An isoleucine sat in a loop of the target, followed by two glycines, at a site that also took in neighbouring strands and several arginines. The target was a DUF736 domain-containing protein from Sphingobium, and its partner was a helical minibinder of 82 residues. Every structure and outcome here came from computation, with designs ranked by their predicted interfaces and no affinity measured.

The target sequence was: MHIGKFRKVIGGYAGRLQTLSLDLDIRVLPAGRKASATAPDWHVVLARGDARIDVGCGWTRTSDKAGPFIALLLDCPSFSRPLRANLMRSDRNPADHALLWSRSLPRPREAQP

The binder started as: GLREIDDIIEFFRYMRKMAAKGDPAQAALLREILRALRRLRRAEGRASRRDLRRAERLLRRFAREFPGYVTEEEVREFMRSL

Co-folded model of the target and the binder:
């Protein structure tokens, strides 16, 4: 399910997440140097006027079929569970990216004891 | 163009807020980058070669000294858009 349209910008991605209940202006920004291999590669922030609110994170991943993409995890206190979606480059226009959601998307990678 | 300048200024303003938490060298370089980018923005597409070269030099320095935020390729593409 396509739930957002994004463009590549310097330093990350900018776009809009739109569902039946959500209409959000989103930035996907680099996390910088990582403390560990499992730490997120990306911060996800909500842009609202001058405010920037941390709403999630992401990891760069590679699919054998689709190539590189960003697995996003978004959450807030009003969600009953986190929103998982993949940010995928469009084959038609490499500047365009789509945010794709599925109810069966796997959890982002997590460290196991 | 001016859209690209506005996008990069937004990104570096955000970076500067995060840098204030404890990296004074990063914060100092970000301040110089924002000054250079605001000069390009005020020039509205008529920036001098000197101002363009200074902005590029600062952006490339940031990409090298603080990896993980922007790449030199992204800097190159930004400079081509002006």
């Amino acid at each position: 399910m396509h739930i957002g349209k994004f463009r590549k910008v310097i330093g990350g991605y900018a776009g809009r997440l739109q569902t039946l209940s959500l209409d959000l202006d989103i930035r996907v920004l680099p996390a910088g140097r990582k403390a560990s291999a499992t730490a997120p590669d990306w911060h996800v922030v909500l842009a609202r006027g001058d405010a920037r609110i941390d709403v999630g994170c992401g990891w760069t991943r590679t699919s054998d079929k689709a190539g590189p993409f960003i697995a996003l995890l978004l959450d807030c206190p009003s969600f009953s569970r986190p929103l998982r979606a993949n940010l995928m480059r469009s084959d038609r226009n490499p500047a365009d990216h789509a945010l794709l959601w599925s109810r069966s998307l796997p959890r982002p990678r997590e460290a196991q004891p | 163009g001016l859209r690209e300048i506005d996008d990069i200024i937004e990104f570096f303003r955000y970076m500067r807020k995060m840098a204030a938490k404890g990296d004074p060298a990063q914060a100092a370089l970000l301040r110089e980058i924002l000054r250079a980018l605001r000069r390009l923005r005020r020039a509205e597409g008529r920036a001098s070669r000197r101002d363009l070269r200074r902005a590029e030099r600062l952006l490339r320095r940031f990409a090298r000294e603080f990896p993980g935020y922007v790449t030199e390729e992204e800097v190159r593409e930004f400079m081509r858009s002006l």

Each step was made on the best design so far, called the reference, and compared with it.

We began with Phe11Tyr, which ranked lower than the start. In the binder's first helix, Phe11 had rested against the target's Gly11 and Pro30. Tyrosine added only a hydroxyl, which might have been hard to accommodate there, but the variant could not be placed reliably, so that remained a guess. The reference stood.

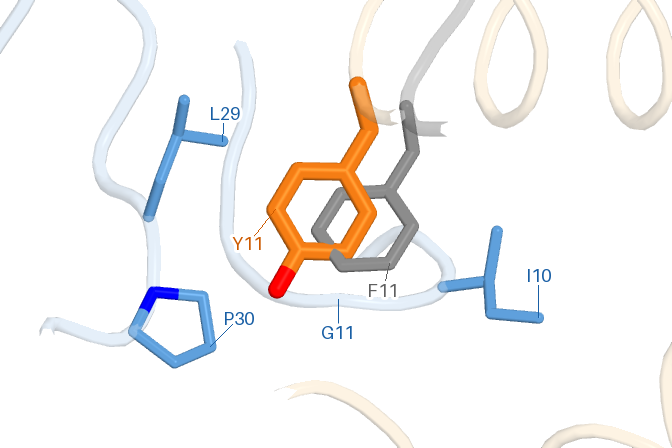
Phe11Tyr is shown near target Ile10, Gly11, Leu29 and Pro30, with the old side chain gray, the new one orange and the target's residues blue. In every panel, a dashed line is a polar contact in that particular model; the text counts only contacts that most of the models share.

Next came Tyr14Leu, which was predicted to bind far more tightly. The tyrosine, also in the first helix, had lain against target Leu29 and Arg52, whereas the leucine met target Arg27. Elsewhere, binder Lys17 and Glu74 gained hydrogen bonds to the target backbone at Asp50 and Gly11, respectively. Target Arg52 gained contact with binder Met18 and lost its salt bridge to binder Glu10. The smaller nonpolar side chain probably let the helix settle more favorably, and this variant became the reference.

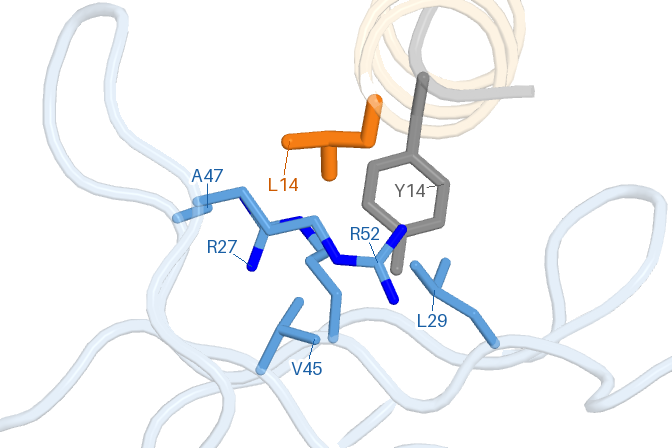
Tyr14Leu is shown among target Arg27, Leu29, Val45, Ala47 and Arg52.

With Met18Phe+Tyr69Phe, computed binding went down sharply. Binder Met18 had touched target Arg52, and Tyr69, in a binder loop, had touched target Gly32. One mutation replaced a flexible chain with a rigid ring, and the other removed a hydroxyl. No dependable model of the complex emerged, and this step alone could not divide the blame. Neither was kept.

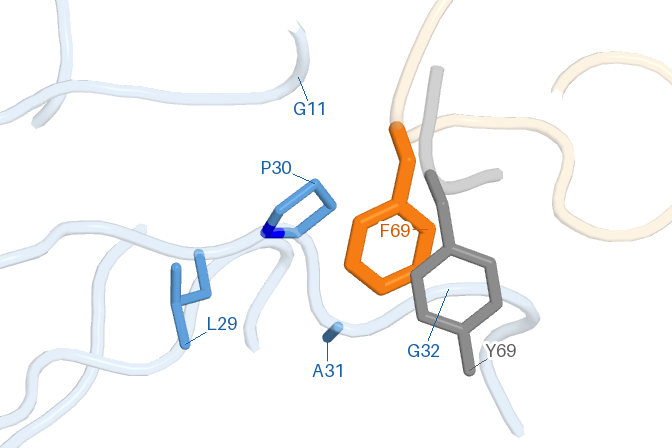
Tyr69Phe, from the double variant laid onto the reference pose, is shown near target Pro30, Ala31 and Gly32.

Asp7Trp was expected to be a weaker binder than the reference. In the first helix, Asp7 had formed a salt bridge with target Arg7 and leaned on target Val9. Tryptophan reached the target's Val9, Ala14 and Arg27, while binder Tyr69 picked up target Pro30. The added packing apparently did not repay the loss of a negative charge beside the arginines, and the aspartate stayed.

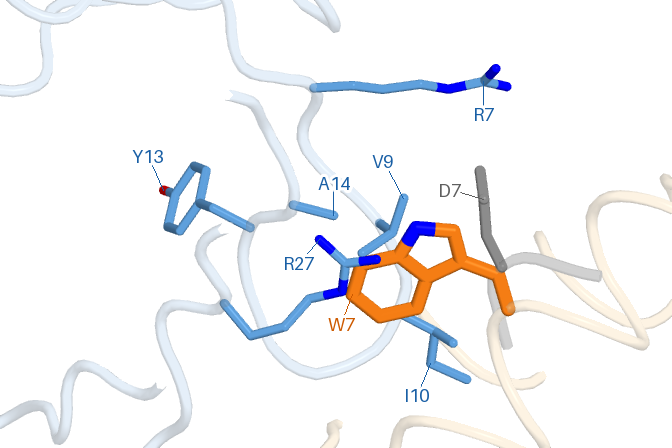
Asp7Trp is shown with target Arg7, Val9, Ala14 and Arg27.

At the same position, Asp7Lys ranked far lower and was set aside. It put a positive charge where the binder's aspartate had paired with target Arg7. Repulsion was a reasonable explanation, although the prediction was too uncertain to show where the lysine went.

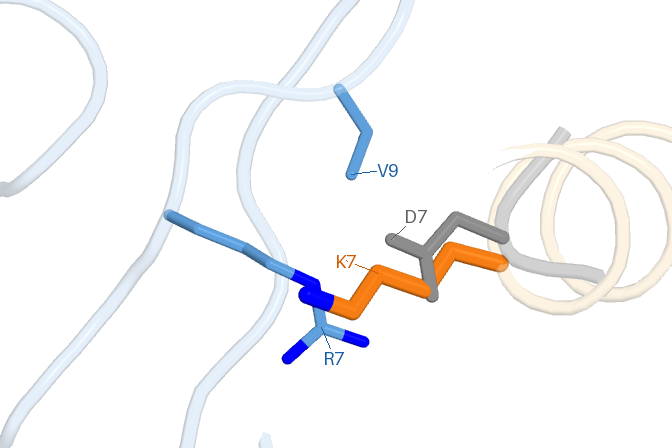
Asp7Lys, overlaid on the reference pose, is shown beside target Arg7 and Val9.

The following step, Leu14Glu, was predicted to bind much more weakly. Binder Leu14 had lain against target Arg27, so an acid might have seemed a natural partner. However, arginine also offers a hydrocarbon stem, and target Leu29, Val45 and Ala47 were nearby. Burying a charge there was probably costly, though no trustworthy arrangement was found to confirm it. Leucine remained.

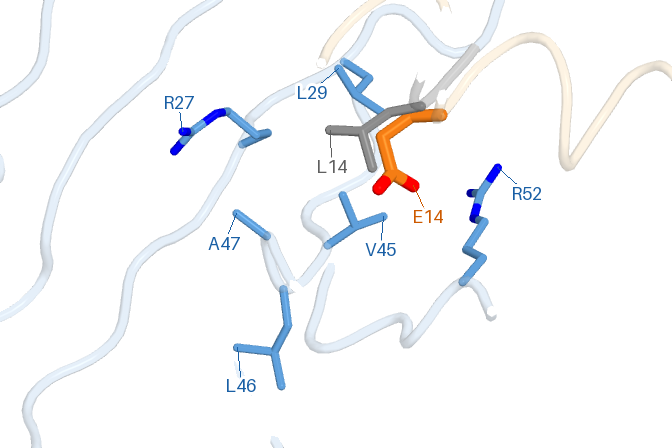
Leu14Glu is shown among target Arg27, Leu29, Val45, Ala47 and Arg52.

Tyr69Phe, now on its own, sent computed binding far down. The binder's loop tyrosine had contacted target Gly32, and without its hydroxyl the binder had no well-defined placement. This mutation could therefore have accounted for the earlier pair's result, although that did not clear Met18Phe. The contacts did not explain why the hydroxyl mattered, and tyrosine was retained.

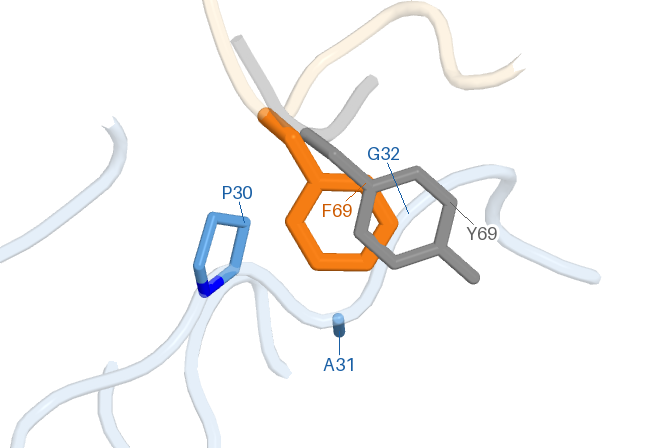
Tyr69Phe, laid onto the reference pose, is shown beside target Pro30, Ala31 and Gly32.

Glu10Gln+Glu74Tyr was expected to be a much weaker binder. Glu10, in the first helix, had made a salt bridge with target Arg27. Glu74, in the fourth, had paired with target Lys8, touched Ile10 and hydrogen-bonded to the backbone of Gly11. Removing both acids plausibly cost both charge pairs, but the new contacts were uncertain and the mutations were not separated. Both glutamates stayed.

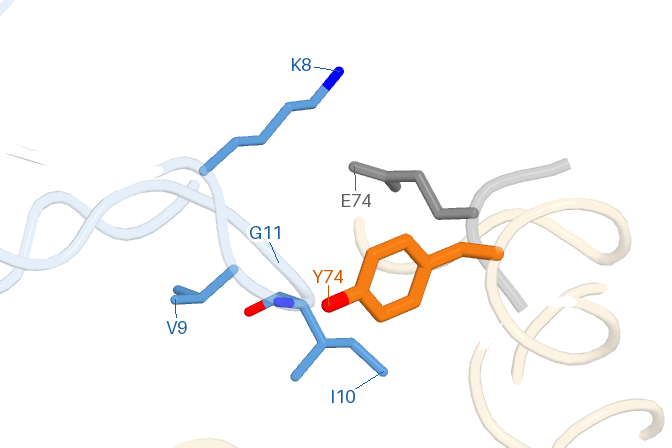
Glu74Tyr is shown with target Lys8, Val9, Ile10 and Gly11.

Then came Gly68Tyr, which ranked far below the reference and was dropped. This binder loop glycine had only grazed target Pro30 and Gly32. A large ring might have crowded the target loop, or the binder might have needed glycine's backbone freedom. Without a reliable structure, neither idea could be checked.

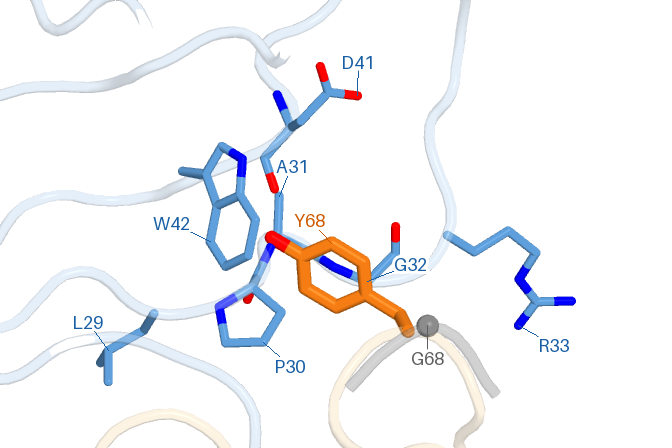
Gly68Tyr, superimposed on the reference pose, is shown near target Leu29 through Arg33, Asp41 and Trp42.

With Met18Glu, computed binding went up by a large margin. Both side chains lay against target Arg52 from the first helix, but glutamate brought a complementary charge, which likely helped even though no salt bridge was seen at this stage. Binder Phe11 also traded target Pro30 for Val9, Gly12 and Tyr13, while binder Glu74 lost its hydrogen bond to target Gly11. The new reference carried Leu14 and Glu18.

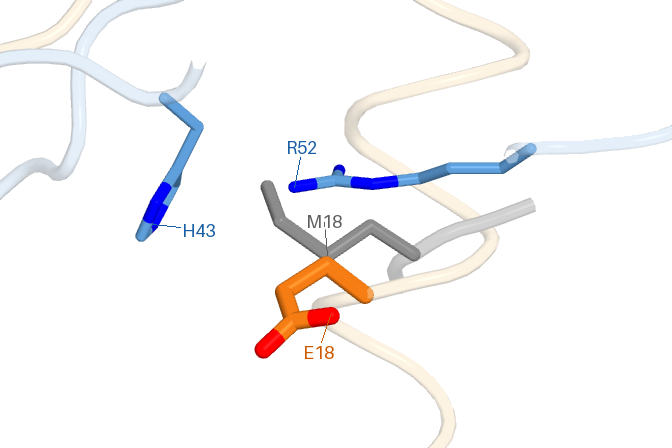
Met18Glu is shown beside target His43 and Arg52.

Phe11Ala+Met15Asn was predicted to bind more weakly. Binder Phe11 had spread across the target's Val9, Gly11 through Ala14, Arg27 and Leu29, while alanine reached only Gly11. One helical turn along, Met15 had contacted target Gly11 and Pro30, while asparagine merely brushed Leu29 and Arg52. Binder Glu10 and Tyr69 also lost packing against target Arg27 and Pro30, respectively. Reduced nonpolar contact across the two positions seemed a possible cause, without singling out either mutation, and the reference held.

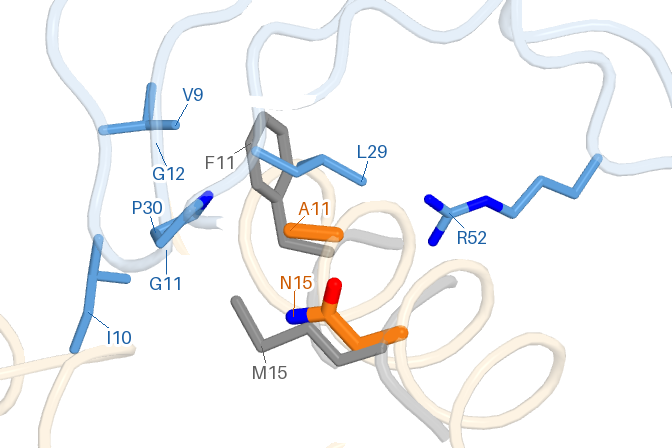
Phe11Ala+Met15Asn is shown with target Val9 through Gly12, Leu29, Pro30 and Arg52.

The pair Asp7Gln+Lys17Arg ranked lower. Glutamine gave up the salt bridge to target Arg7 and scarcely reached Val9. Arginine preserved the lysine's hydrogen bond to the backbone of target Asp50 and added packing there, while binder Tyr69 lost target Pro30. The missing acid fitted the other results at binder position 7, though the arginine's share was unknown. Neither mutation went forward.

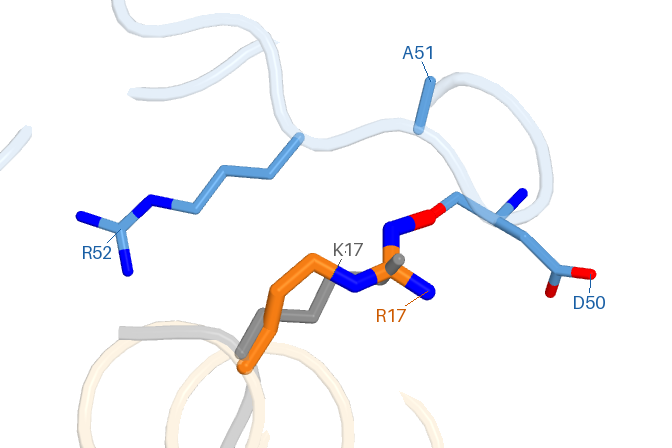
Lys17Arg is shown near target Asp50, Ala51 and Arg52.

For Glu10Arg, the prediction was much weaker binding. The binder's salt bridge with target Arg27 became a close approach of two positive charges. The new arginine hydrogen-bonded to the backbone of target Gly49, and binder Asp7 paired with Arg27, but binder Leu14 lost a backbone hydrogen bond to target Arg52 and binder Glu74 came off target Ile10. The charge reversal seemed to disturb the wider interface, and glutamate was kept.

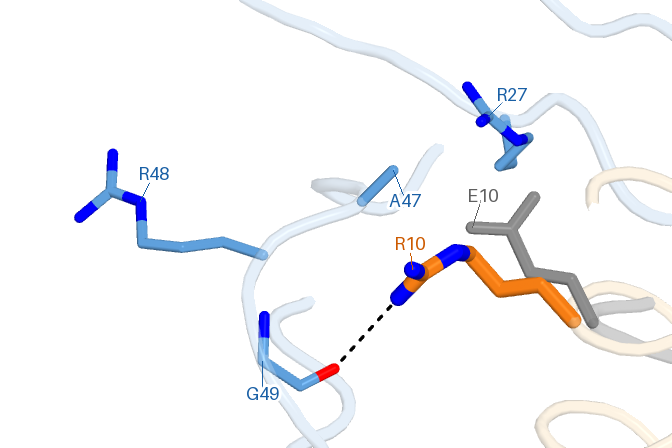
Glu10Arg is shown with target Arg27, Ala47, Arg48 and Gly49.

Glu18Phe lowered computed binding. The ring still lay against target Arg52 and also reached His43, but binder Leu14 lost both its packing and its backbone hydrogen bond with Arg52, and binder Tyr69 lost target Ala31. As the comparison with methionine had suggested, an acid appeared to suit this spot better than a hydrophobic group. The reference was unchanged.

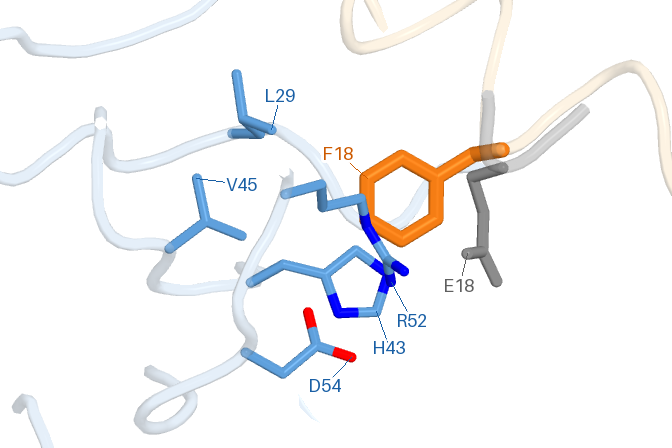
Glu18Phe is shown among target Leu29, His43, Val45, Arg52 and Asp54.

Glu65Ala ranked far lower, leaving the reference in place. This glutamate, in the binder's third helix, had made no consistent contact with the target, and the alanine variant could not be positioned with any certainty. The contacts offered no explanation, though an indirect effect on the binder's shape or overall charge was conceivable.

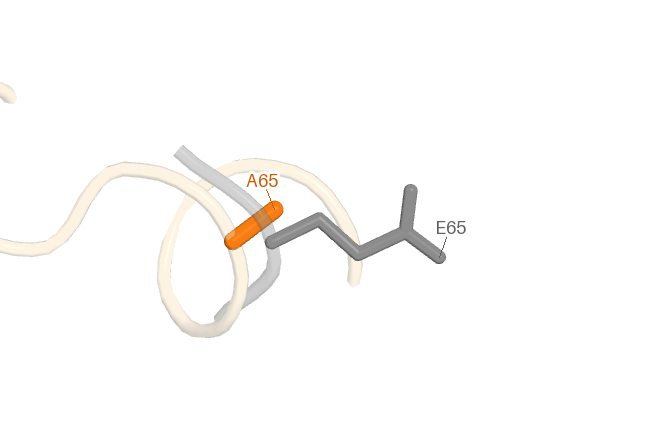
Glu65Ala is shown laid onto the reference pose, with no target residue near enough to be drawn.

Arg13Gln+Glu18Gln was expected to be a weaker binder and was not adopted. In the first helix, Arg13 had hydrogen-bonded to the backbone of target Gly49, and its replacement found no lasting contact. Binder Gln18 stayed against target Arg52 but lacked the complementary charge. Either loss, or both, could have been responsible.

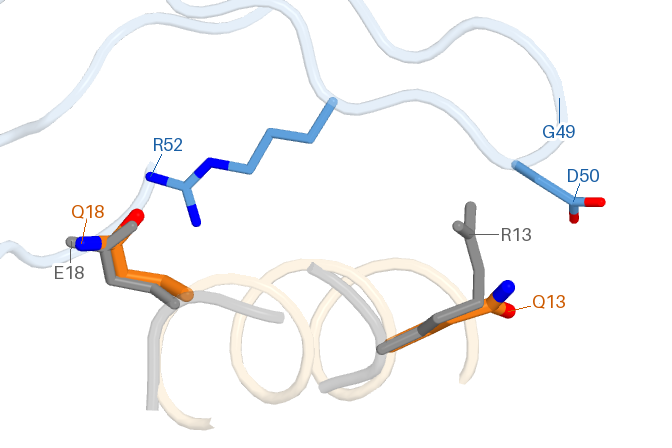
Arg13Gln+Glu18Gln is shown with target Gly49, Asp50 and Arg52.

Ile8Val+Phe11Thr was predicted to bind more tightly. In the binder's first helix, Ile8 had touched target Ile10, and valine reached both Val9 and Ile10. Threonine kept only target Gly11 and Leu29 from the phenylalanine's broad footprint. Meanwhile, binder Phe12 came against target Ile10, and binder Asp7 left target Arg7 and Val9 for contact with Ala14 and a salt bridge with Arg27. Binder Arg3 also no longer sat close to the like charge of target Arg7. The two smaller, branched side chains might have let the helix reseat while holding on to target Leu29, which alanine had not done. Neither mutation could be credited alone, and both entered the reference.

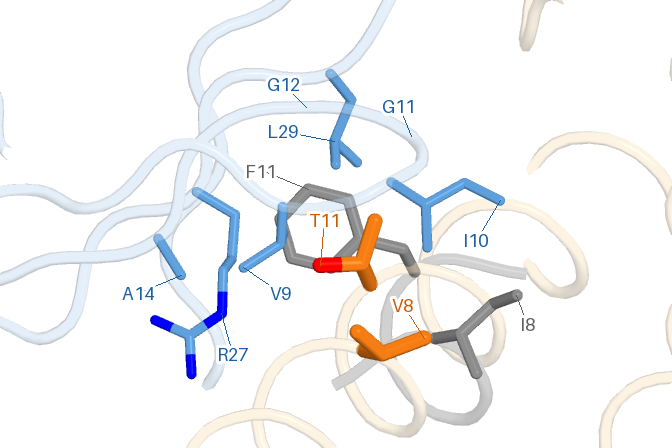
Ile8Val+Phe11Thr is shown with target Val9 through Gly12, Ala14, Arg27 and Leu29.

With Met15Phe, computed binding went down. Binder Met15 had by now only skimmed target Gly11 and Arg52, whereas the ring rested on Gly11, Leu29 and Pro30. Binder Asp7 regained target Arg7 and Val9 and made a backbone hydrogen bond to Arg27, but left Ala14. Binder Val8 lost target Val9, and binder Glu18 moved away from the like charge of target Asp54. The bulk might have partly undone the previous reseating, though these mixed changes gave no clear explanation. Methionine stayed.

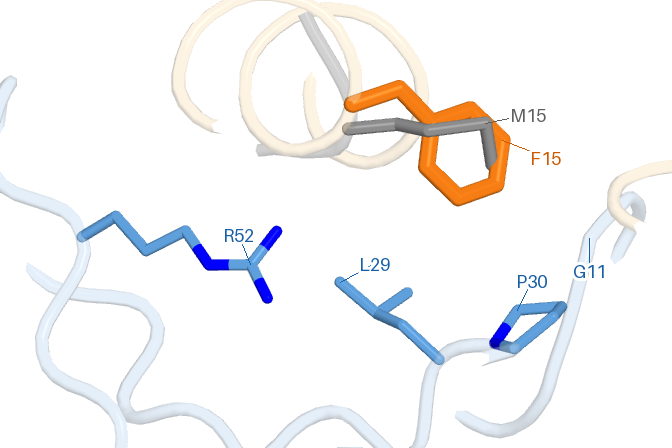
Met15Phe is shown near target Gly11, Leu29, Pro30 and Arg52.

The best design overall thus carried Ile8Val+Phe11Thr+Tyr14Leu+Met18Glu. It ranked far higher than the start, and its interface was predicted with confidence.

Its sequence was: GLREIDDVIETFRLMRKEAAKGDPAQAALLREILRALRRLRRAEGRASRRDLRRAERLLRRFAREFPGYVTEEEVREFMRSL

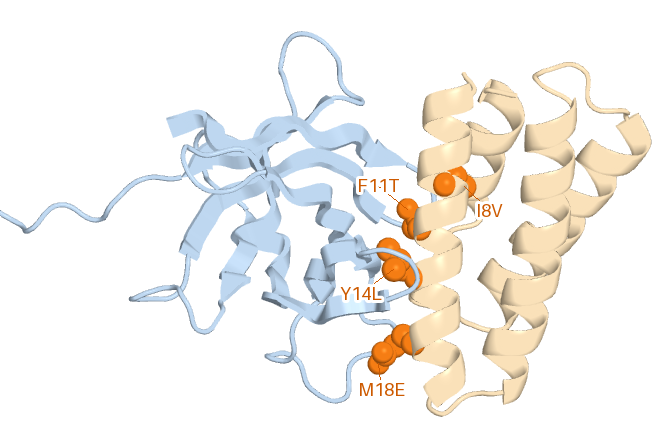
The whole final complex is shown with the target pale blue, the binder pale orange and the side chains that differ from the start as orange spheres.

So what did this target want from a binder? In the final model, its Ile10 was surrounded by nonpolar side chains, namely binder Val8, Phe12, Leu59, Val70, Val75 and Phe78. At binder position 14, the predictions favored leucine over tyrosine or glutamate, lying against target Arg27, Leu29, Val45, Ala47 and Arg52. They also favored small, branched residues at binder positions 8 and 11, taken as a pair.

Around that packing, the predictions favored acids facing the target's positive charges. Binder Asp7, Glu18 and Glu74 ended up paired with target Arg27, Arg52 and Lys8, respectively, and both variants that replaced binder Glu10 ranked far lower. Binder Arg13 and Lys17 supplied hydrogen bonds to the backbone of target Asp50. For less clear reasons, the rankings also supported keeping binder Glu65, Gly68 and Tyr69. What the predictions disfavored in the binder was a positive charge at position 7 or 10, an acid at 14, and new aromatic bulk at 7, 15, 18 or 68, even where the ring touched more of the target.